Interface mutations in a nanobody directed at a bacterial cupin domain protein

The target was a bacterial (S)-ureidoglycine aminohydrolase cupin domain-containing protein, possibly represented by a single domain. Its site consisted mainly of β-strands, and the binder was a nanobody (VHH).

Target sequence: MKDVYIRKPNDKERRLLESCPIWEHEPAQWDAEYDERCETCLIIEGTAVVSGSDGQTYAFTRGDLVTFRPNMSCVWKVLEKIRKHYLFDMDTDEHSASS

Starting binder sequence: QWQLVESGGGLVQAGGSLRLSCTASGFTGRILAMGWYRQTAGNEREWVAFISTGGSTIYADSVKGRFTISRDNAKNTVYLQMNSLKPEDTAVYYCAAETIDDSDPGRRVYEYWGQGTPVTVSS

Structure prediction before any mutation:
């Protein structure tokens, strides 16, 4: 199971996330620990990489929908100032189920 | 073929300076950032400094104010200016590049490494 899932949002997901709070960060690197909640983000500015405990590193940028696995230990690296909407425990299966 | 070639390492007395350089060639993906790691005997590699393709820089706390990373875009080269060197800076310094293949739906980053350049800081 991947630590980080990245794709483009559908219209419903984008509208939902655009109503959620924004988090931002200047370029930096730090160790992060995710709690039991599943965080889904819409990236609206910048670029970052996350190195997960699965041994993989993932990059995401403006326009990406990003889901972080609960209880993940990782290293965050912000390459360009990032801004993202975020929501915990979002149901992202609606789009995937509609094949 | 991807190659990262480091130079500039050597022996220097504490308080001295060195400038490392790293030239990249043969890249086939998109470069996100280039930078430096270092490794002392018996320890894991530690991150030192990175510069993004947009010019943003980040530094490990242990080197802030003493080390400066820079880029020459025309030469595809990054530099690490190391000032006020301490014996604790003794390590093998590795150039690294973080790249992405935009066609990979997993958005995986691939890291490429040079062979390393040894730096010894004598007290």
């Amino acid at each position: 199971m991947k630590d980080v899932y990245i794709r483009k949002p559908n219209d419903k997901e984008r509208r939902l996330l655009e109503s959620c709070p924004i988090w931002e960060h200047e370029p930096a690197q730090w160790d992060a620990e995710y709690d039991e909640r599943c965080e889904t983000c819409l990236i609206i500015e910048g670029t970052a990489v996350v190195s997960g405990s699965d041994g993989q590193t993932y990059a995401f940028t403006r326009g990406d929908l990003v889901t972080f696995r609960p209880n993940m230990s990782c290293v965050w690296k912000v390459l360009e100032k990032i801004r993202k909407h975020y929501l915990f425990d979002m149901d992202t299966d609606e789009h995937s189920a509609s094949s | 073929q991807w190659q990262l070639v480091e130079s500039g390492g050597g022996l220097v007395q504490a308080g001295g300076s060195l400038r490392l350089s790293c030239t990249a060639s043969g890249f086939t993906g998109r470069i996100l950032a280039m930078g430096w790691y270092r490794q002392t005997a018996g320890n894991e590699r530690e991150w030192v400094a990175f510069i993004s393709t947009g010019g943003s820089t980040i530094y490990a706390d242990s080197v802030k104010g003493r080390f400066t990373i820079s880029r020459d875009n025309a030469k595809n080269t990054v530099y690490l200016q190391m000032n006020s060197l301490k014996p604790e800076d003794t390590a093998v310094y590795y150039c690294a590049a973080e790249t992405i293949d935009d066609s990979d739906p997993g958005r995986r980053v691939y890291e490429y490494w040079g062979q390393g350049t040894p730096v010894t800081v004598s007290s």

The site included target strand residues I6, A28, Q29, V49, Q56 to A59 and K77 to E80, with K2 and P27 in loops. Initially, the binder's CDR2 lay against target P27, L79 and E80, while its CDR3 made backbone hydrogen bonds with target T57 and A59. Numbering is sequential along each chain and follows no antibody scheme. All structures were computed, so every binding effect is a prediction rather than a measurement. Each variant was made from the current lead, the best design up to that point.

1. The model suggested that G106E with R108I raised affinity above that of the starting design. In CDR3, R108 had placed a positive charge near target K2, whereas I108 packed against target Q56 and Y58. E106 formed a salt bridge with that same lysine, where glycine had only grazed the target. Exchanging repulsion for attraction and adding packing probably helped, although neither mutation was tested alone. This variant became the current lead.

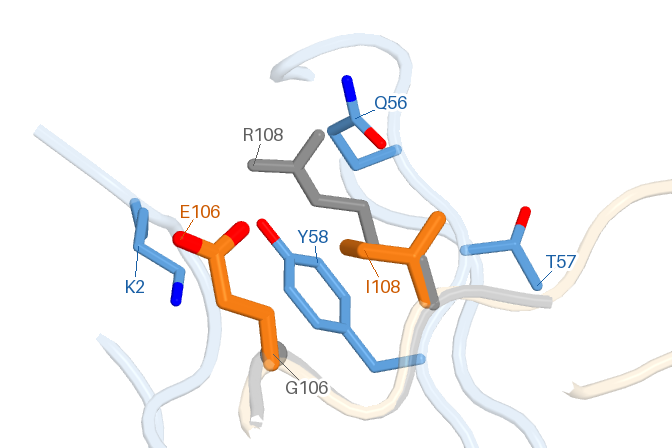
G106E and R108I near target K2, Q56 and Y58, with old side chains in gray, new ones in orange and target residues in blue. Dashes in these pictures mark polar contacts in a single prediction; the text follows the consensus of the predictions, so the two can differ.

2. The S56K variant showed poorer predicted binding. In CDR2, S56 had hydrogen-bonded to target E80 and the backbone of target L79. Lysine kept only the packing on target P27, suggesting that a short hydroxyl suited this spot better than a long cation, despite the nearby glutamate.

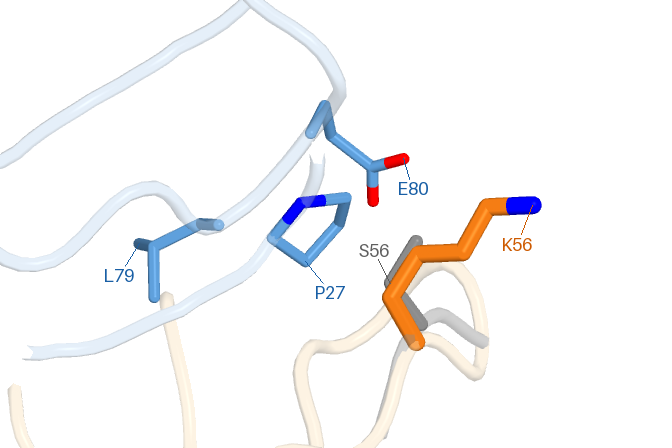
S56K beside target P27, L79 and E80.

3. Given E98D, modelled binding stayed about level, and the current lead was retained. The shorter CDR3 acid preserved the salt bridge with target K77, although both it and binder I58 ceased to pack against that lysine.

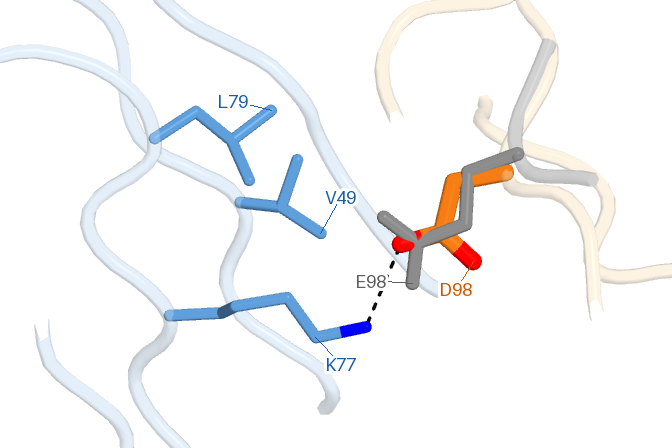
E98D with target V49, K77 and L79.

4. The computed consequence of S56F with I108L was a loss of affinity. F56 rested against target P27 and E80 but lacked serine's hydrogen bonds, while L108 still contacted target Q56 and Y58. The missing hydroxyl seemed the likelier cause, though the two effects were not separated.

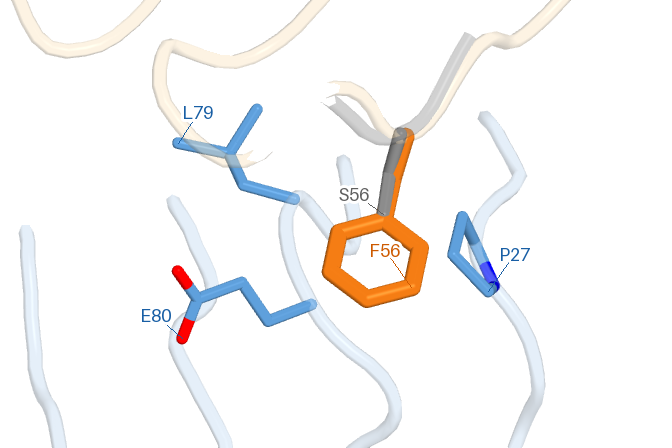
S56F with target P27, L79 and E80.

5. Predicted binding worsened with I108M. Methionine still reached target Q56 but lost target Y58, perhaps because a flexible, unbranched chain fitted the aromatic surface less well than isoleucine.

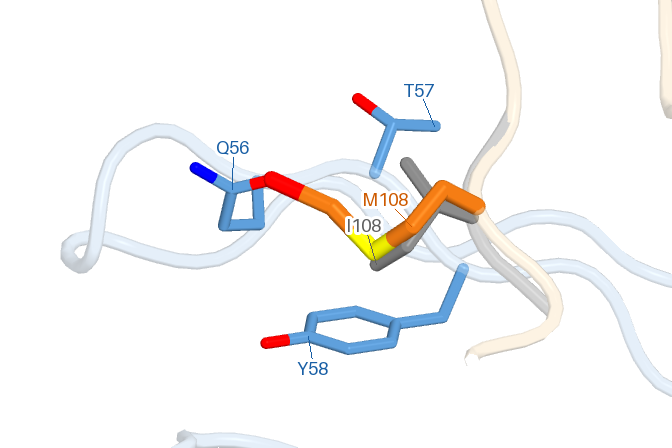
I108M alongside target Q56, T57 and Y58.

6. With E98S swapped in, the nanobody was predicted to be a much weaker binder. It could not be placed reliably on the target, so its contacts were unknown. Serine was presumably too small to replace either the packing or the salt bridge that glutamate had made with target K77.

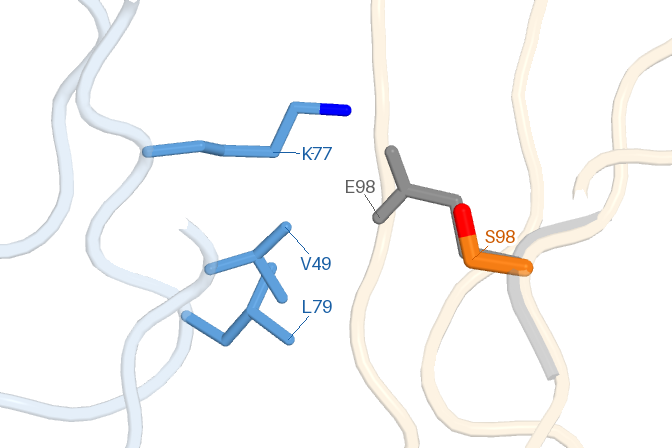
E98S, overlaid on the earlier design's pose, with target V49, K77 and L79.

7. The model suggested that S56T with R107G left affinity about where it was, and neither mutation was kept. T56 retained the hydrogen bond to the backbone of target L79 but not that to E80. G107 gave up packing on target I6 and a salt bridge with target D64, yet preserved its backbone bond to target A59. The arginine side chain thus appeared dispensable, although new contacts, from binder F50 to target K77 and binder E111 to target T57, may have offset losses here and elsewhere.

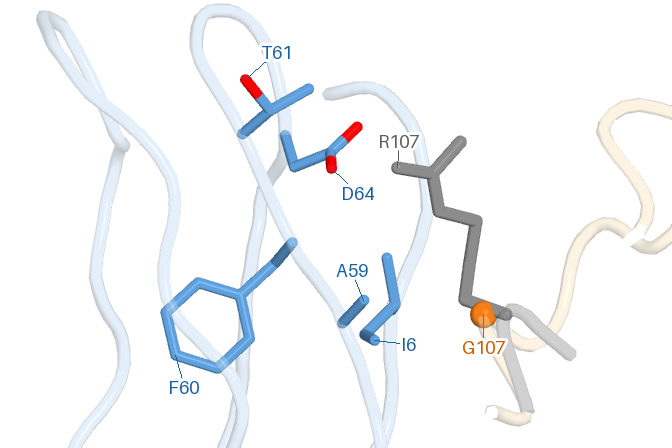
R107G near target I6, A59 and D64.

8. The variant combining G55N and V109M showed poorer computed binding. Binder position 55 had only marginal contact with target E80 before and after. V109 had nestled among target V49, T57, Y58 and A59, whereas methionine kept only its packing and backbone bond with T57. Binder E98 also lost its packing on target K77. A poorer fit at position 109 was the more plausible explanation.

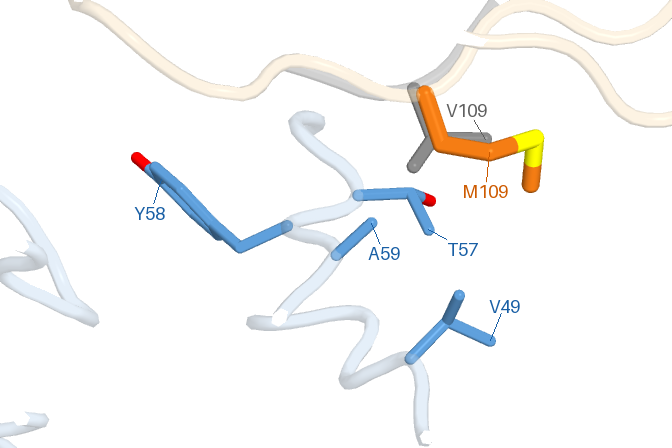
V109M among target V49, T57, Y58 and A59.

9. Given L32V, expected binding dropped. In CDR1, leucine had lightly brushed target V49, A59 and L79. Valine packed against L79, but binder E98 no longer did so against target K77, so the cost may have been indirect.

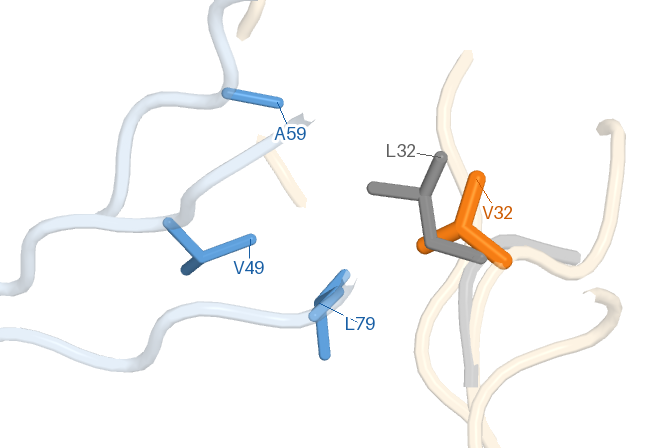
L32V with target V49, A59 and L79.

10. The predicted consequence of S52M was a large loss of binding. In CDR2, S52 had sat against target L79, hydrogen-bonding to its backbone and to target E80. No dependable structure of the complex emerged with methionine, which lacks the hydroxyl and was probably too bulky.

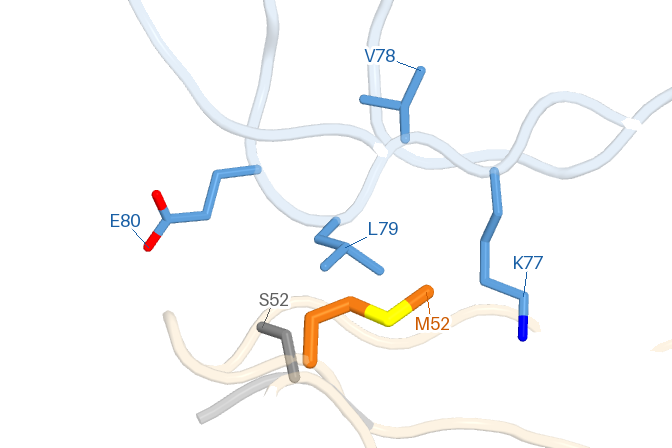
S52M beside target K77 to E80.

11. Modelled binding worsened sharply with S56K and I108P, and the binder's placement became uncertain. Lysine had already been unfavorable alone. Proline may have added to the penalty by removing isoleucine's packing on target Q56 and Y58 or distorting the neighboring backbone bonds.

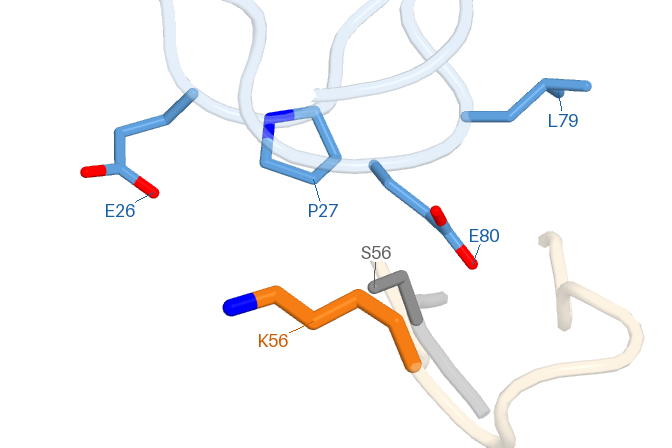
S56K near target E26, P27, L79 and E80.

12. With S52L and S56R swapped in, the nanobody ended up a far weaker binder in the model. No reliable arrangement was found. Both serines had bonded to target L79 and E80, and larger replacements probably crowded that strand while removing the hydroxyls.

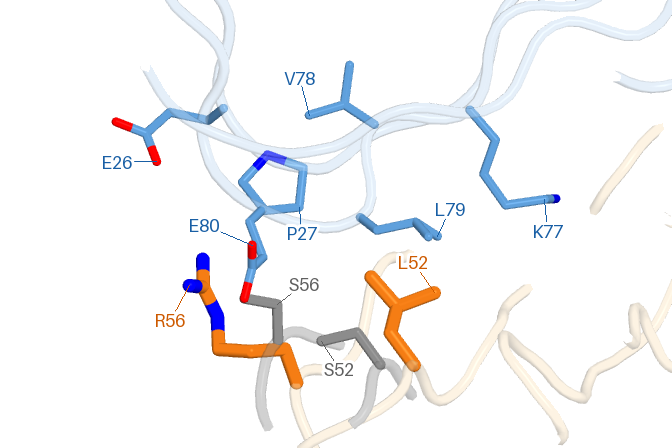
S52L and S56R with target E26, P27 and K77 to E80.

13. The model suggested that I58H lowered affinity. In CDR2, histidine kept the packing on target P27 and A28 and added a hydrogen bond to the P27 backbone, but lost isoleucine's contact with target K77. Neither that bond nor new packing by binder F50 on target K77 and L79 appeared to compensate for losing the aliphatic side chain.

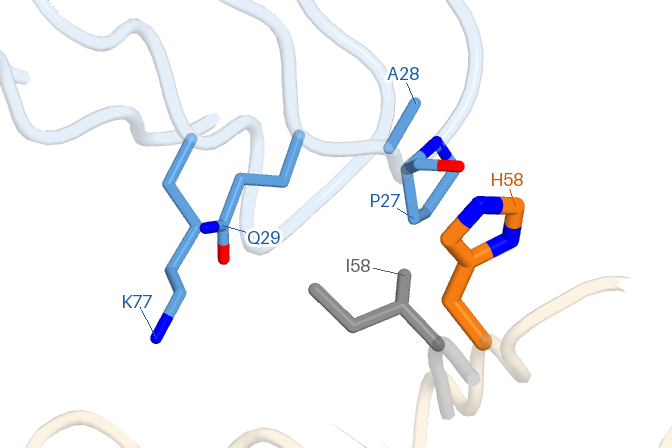
I58H among target P27, A28, Q29 and K77.

14. The variant carrying G54R and E98L showed better predicted binding and became the current lead. R54 packed against target E80, replacing glycine's backbone hydrogen bond, and L98 packed against target K77 without the former salt bridge. Binder S52 also lost its bond to the target L79 backbone. Nonpolar contact with the lysine's hydrocarbon stem could apparently substitute for charge pairing, but the gain could not be assigned to either mutation alone.

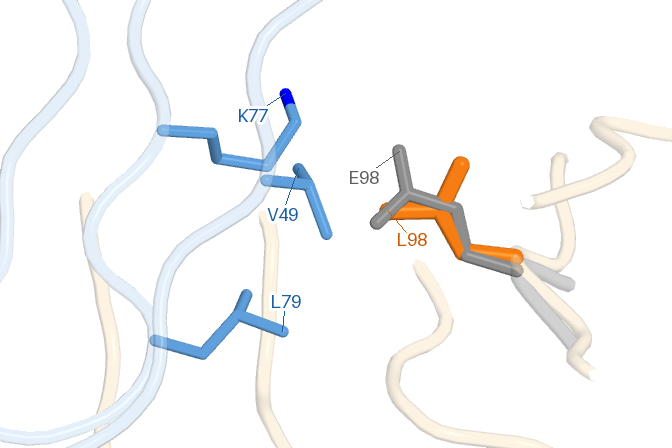
E98L with target V49, K77 and L79.

15. Given S52T, computed binding dropped steeply. Threonine packed on target L79, but the hydrogen bonds from binder positions 52 and 56 to target E80 disappeared, as did binder A33's contact with L79. A new salt bridge between binder R54 and target E80 did not make up the difference. Even an added methyl group seemed enough to disturb this region.

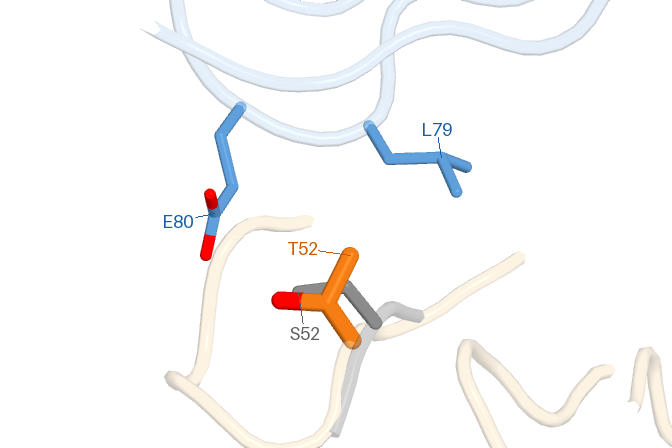
S52T beside target L79 and E80.

16. The modelled consequence of G29Y was a gain in affinity, and this variant became the current lead. Neither residue at this CDR1 position touched the target consistently, so the contacts did not explain the result.

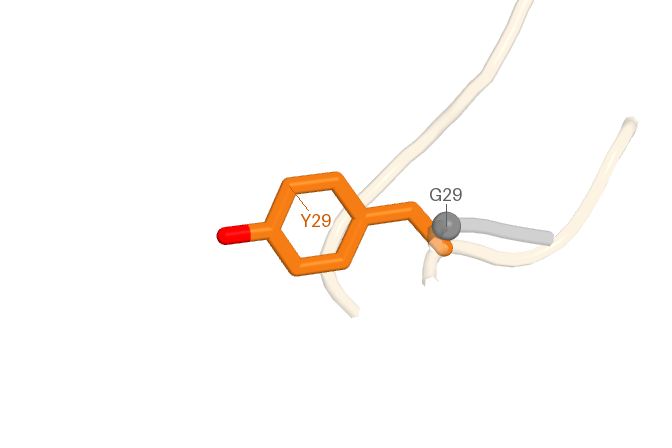
G29Y, with no target residue near enough to be drawn.

17. Predicted binding worsened greatly with the binder mutations T57Y and R107M. Position 57 still only skimmed target P27, and M107 preserved arginine's packing on target I6 and backbone bond to target A59. Binder V109 lost contact with target Y58, while binder L32 gained contact with target L79. These modest shifts did not account for so large an effect.

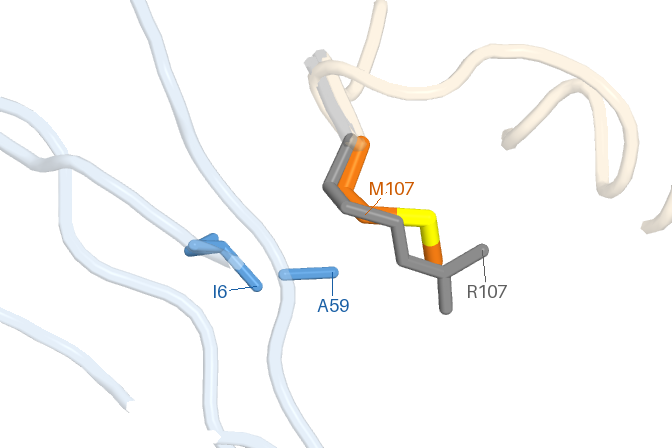
R107M near target I6 and A59.

18. With R54F and L98G swapped in, the nanobody was expected to bind far more weakly, and no trustworthy complex was obtained. Glycine could not supply leucine's packing on target K77, recalling E98S, although replacing the arginine beside target E80 may also have contributed.

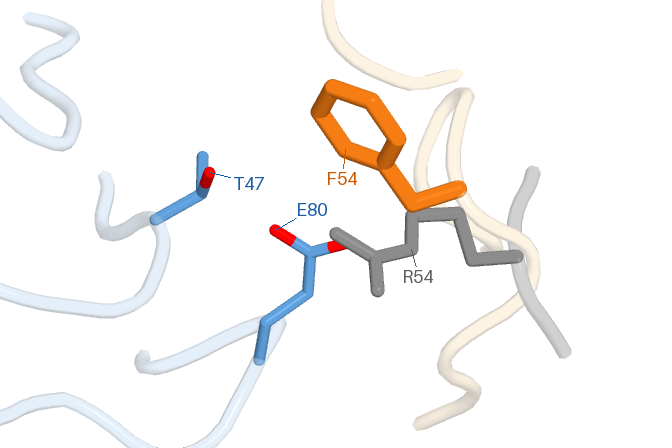
R54F with target T47 and E80.

The best design overall was variant 16, which carried G29Y, G54R, E98L, G106E and R108I. Its interface was modelled with confidence, and its predicted binding was far better than that of the starting design.

Final binder sequence: QWQLVESGGGLVQAGGSLRLSCTASGFTYRILAMGWYRQTAGNEREWVAFISTRGSTIYADSVKGRFTISRDNAKNTVYLQMNSLKPEDTAVYYCAALTIDDSDPERIVYEYWGQGTPVTVSS

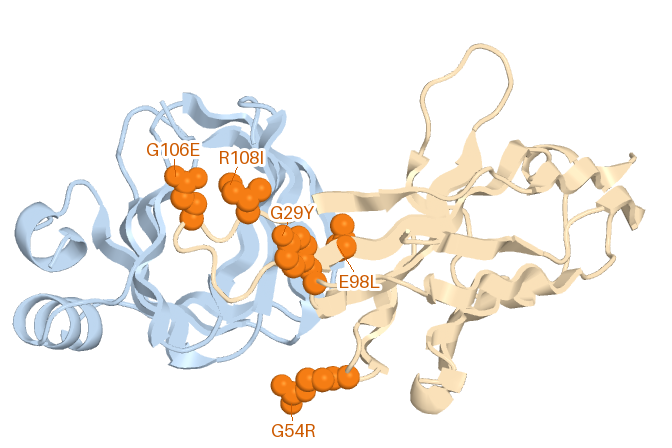
The final complex, with the target in pale blue, the binder in pale orange and side chains differing from the start as orange spheres.

Taken together, the predictions favored a binder that engaged two parts of this target. Along target Q56 to A59, they favored backbone pairing through binder positions 107 and 109, supported by the branched hydrophobic side chains I108 and V109. Variants with methionine at any of these positions fared worse. Near target K2, they favored the combination of an acid at binder position 106 and no positive charge at 108, although the E106 salt bridge was not among the final contacts.

Along target K77 to E80, the predictions favored serine at binder position 52, a small hydroxyl residue at 56 and isoleucine at 58. Binder position 98 needed a side chain able to engage target K77, either an acid or, together with R54, leucine. In CDR1, L32 and Y29 were preferred for less evident reasons. The clearest changes to avoid were any enlargement at binder position 52, bulky or basic residues at 56, and very small residues at 98.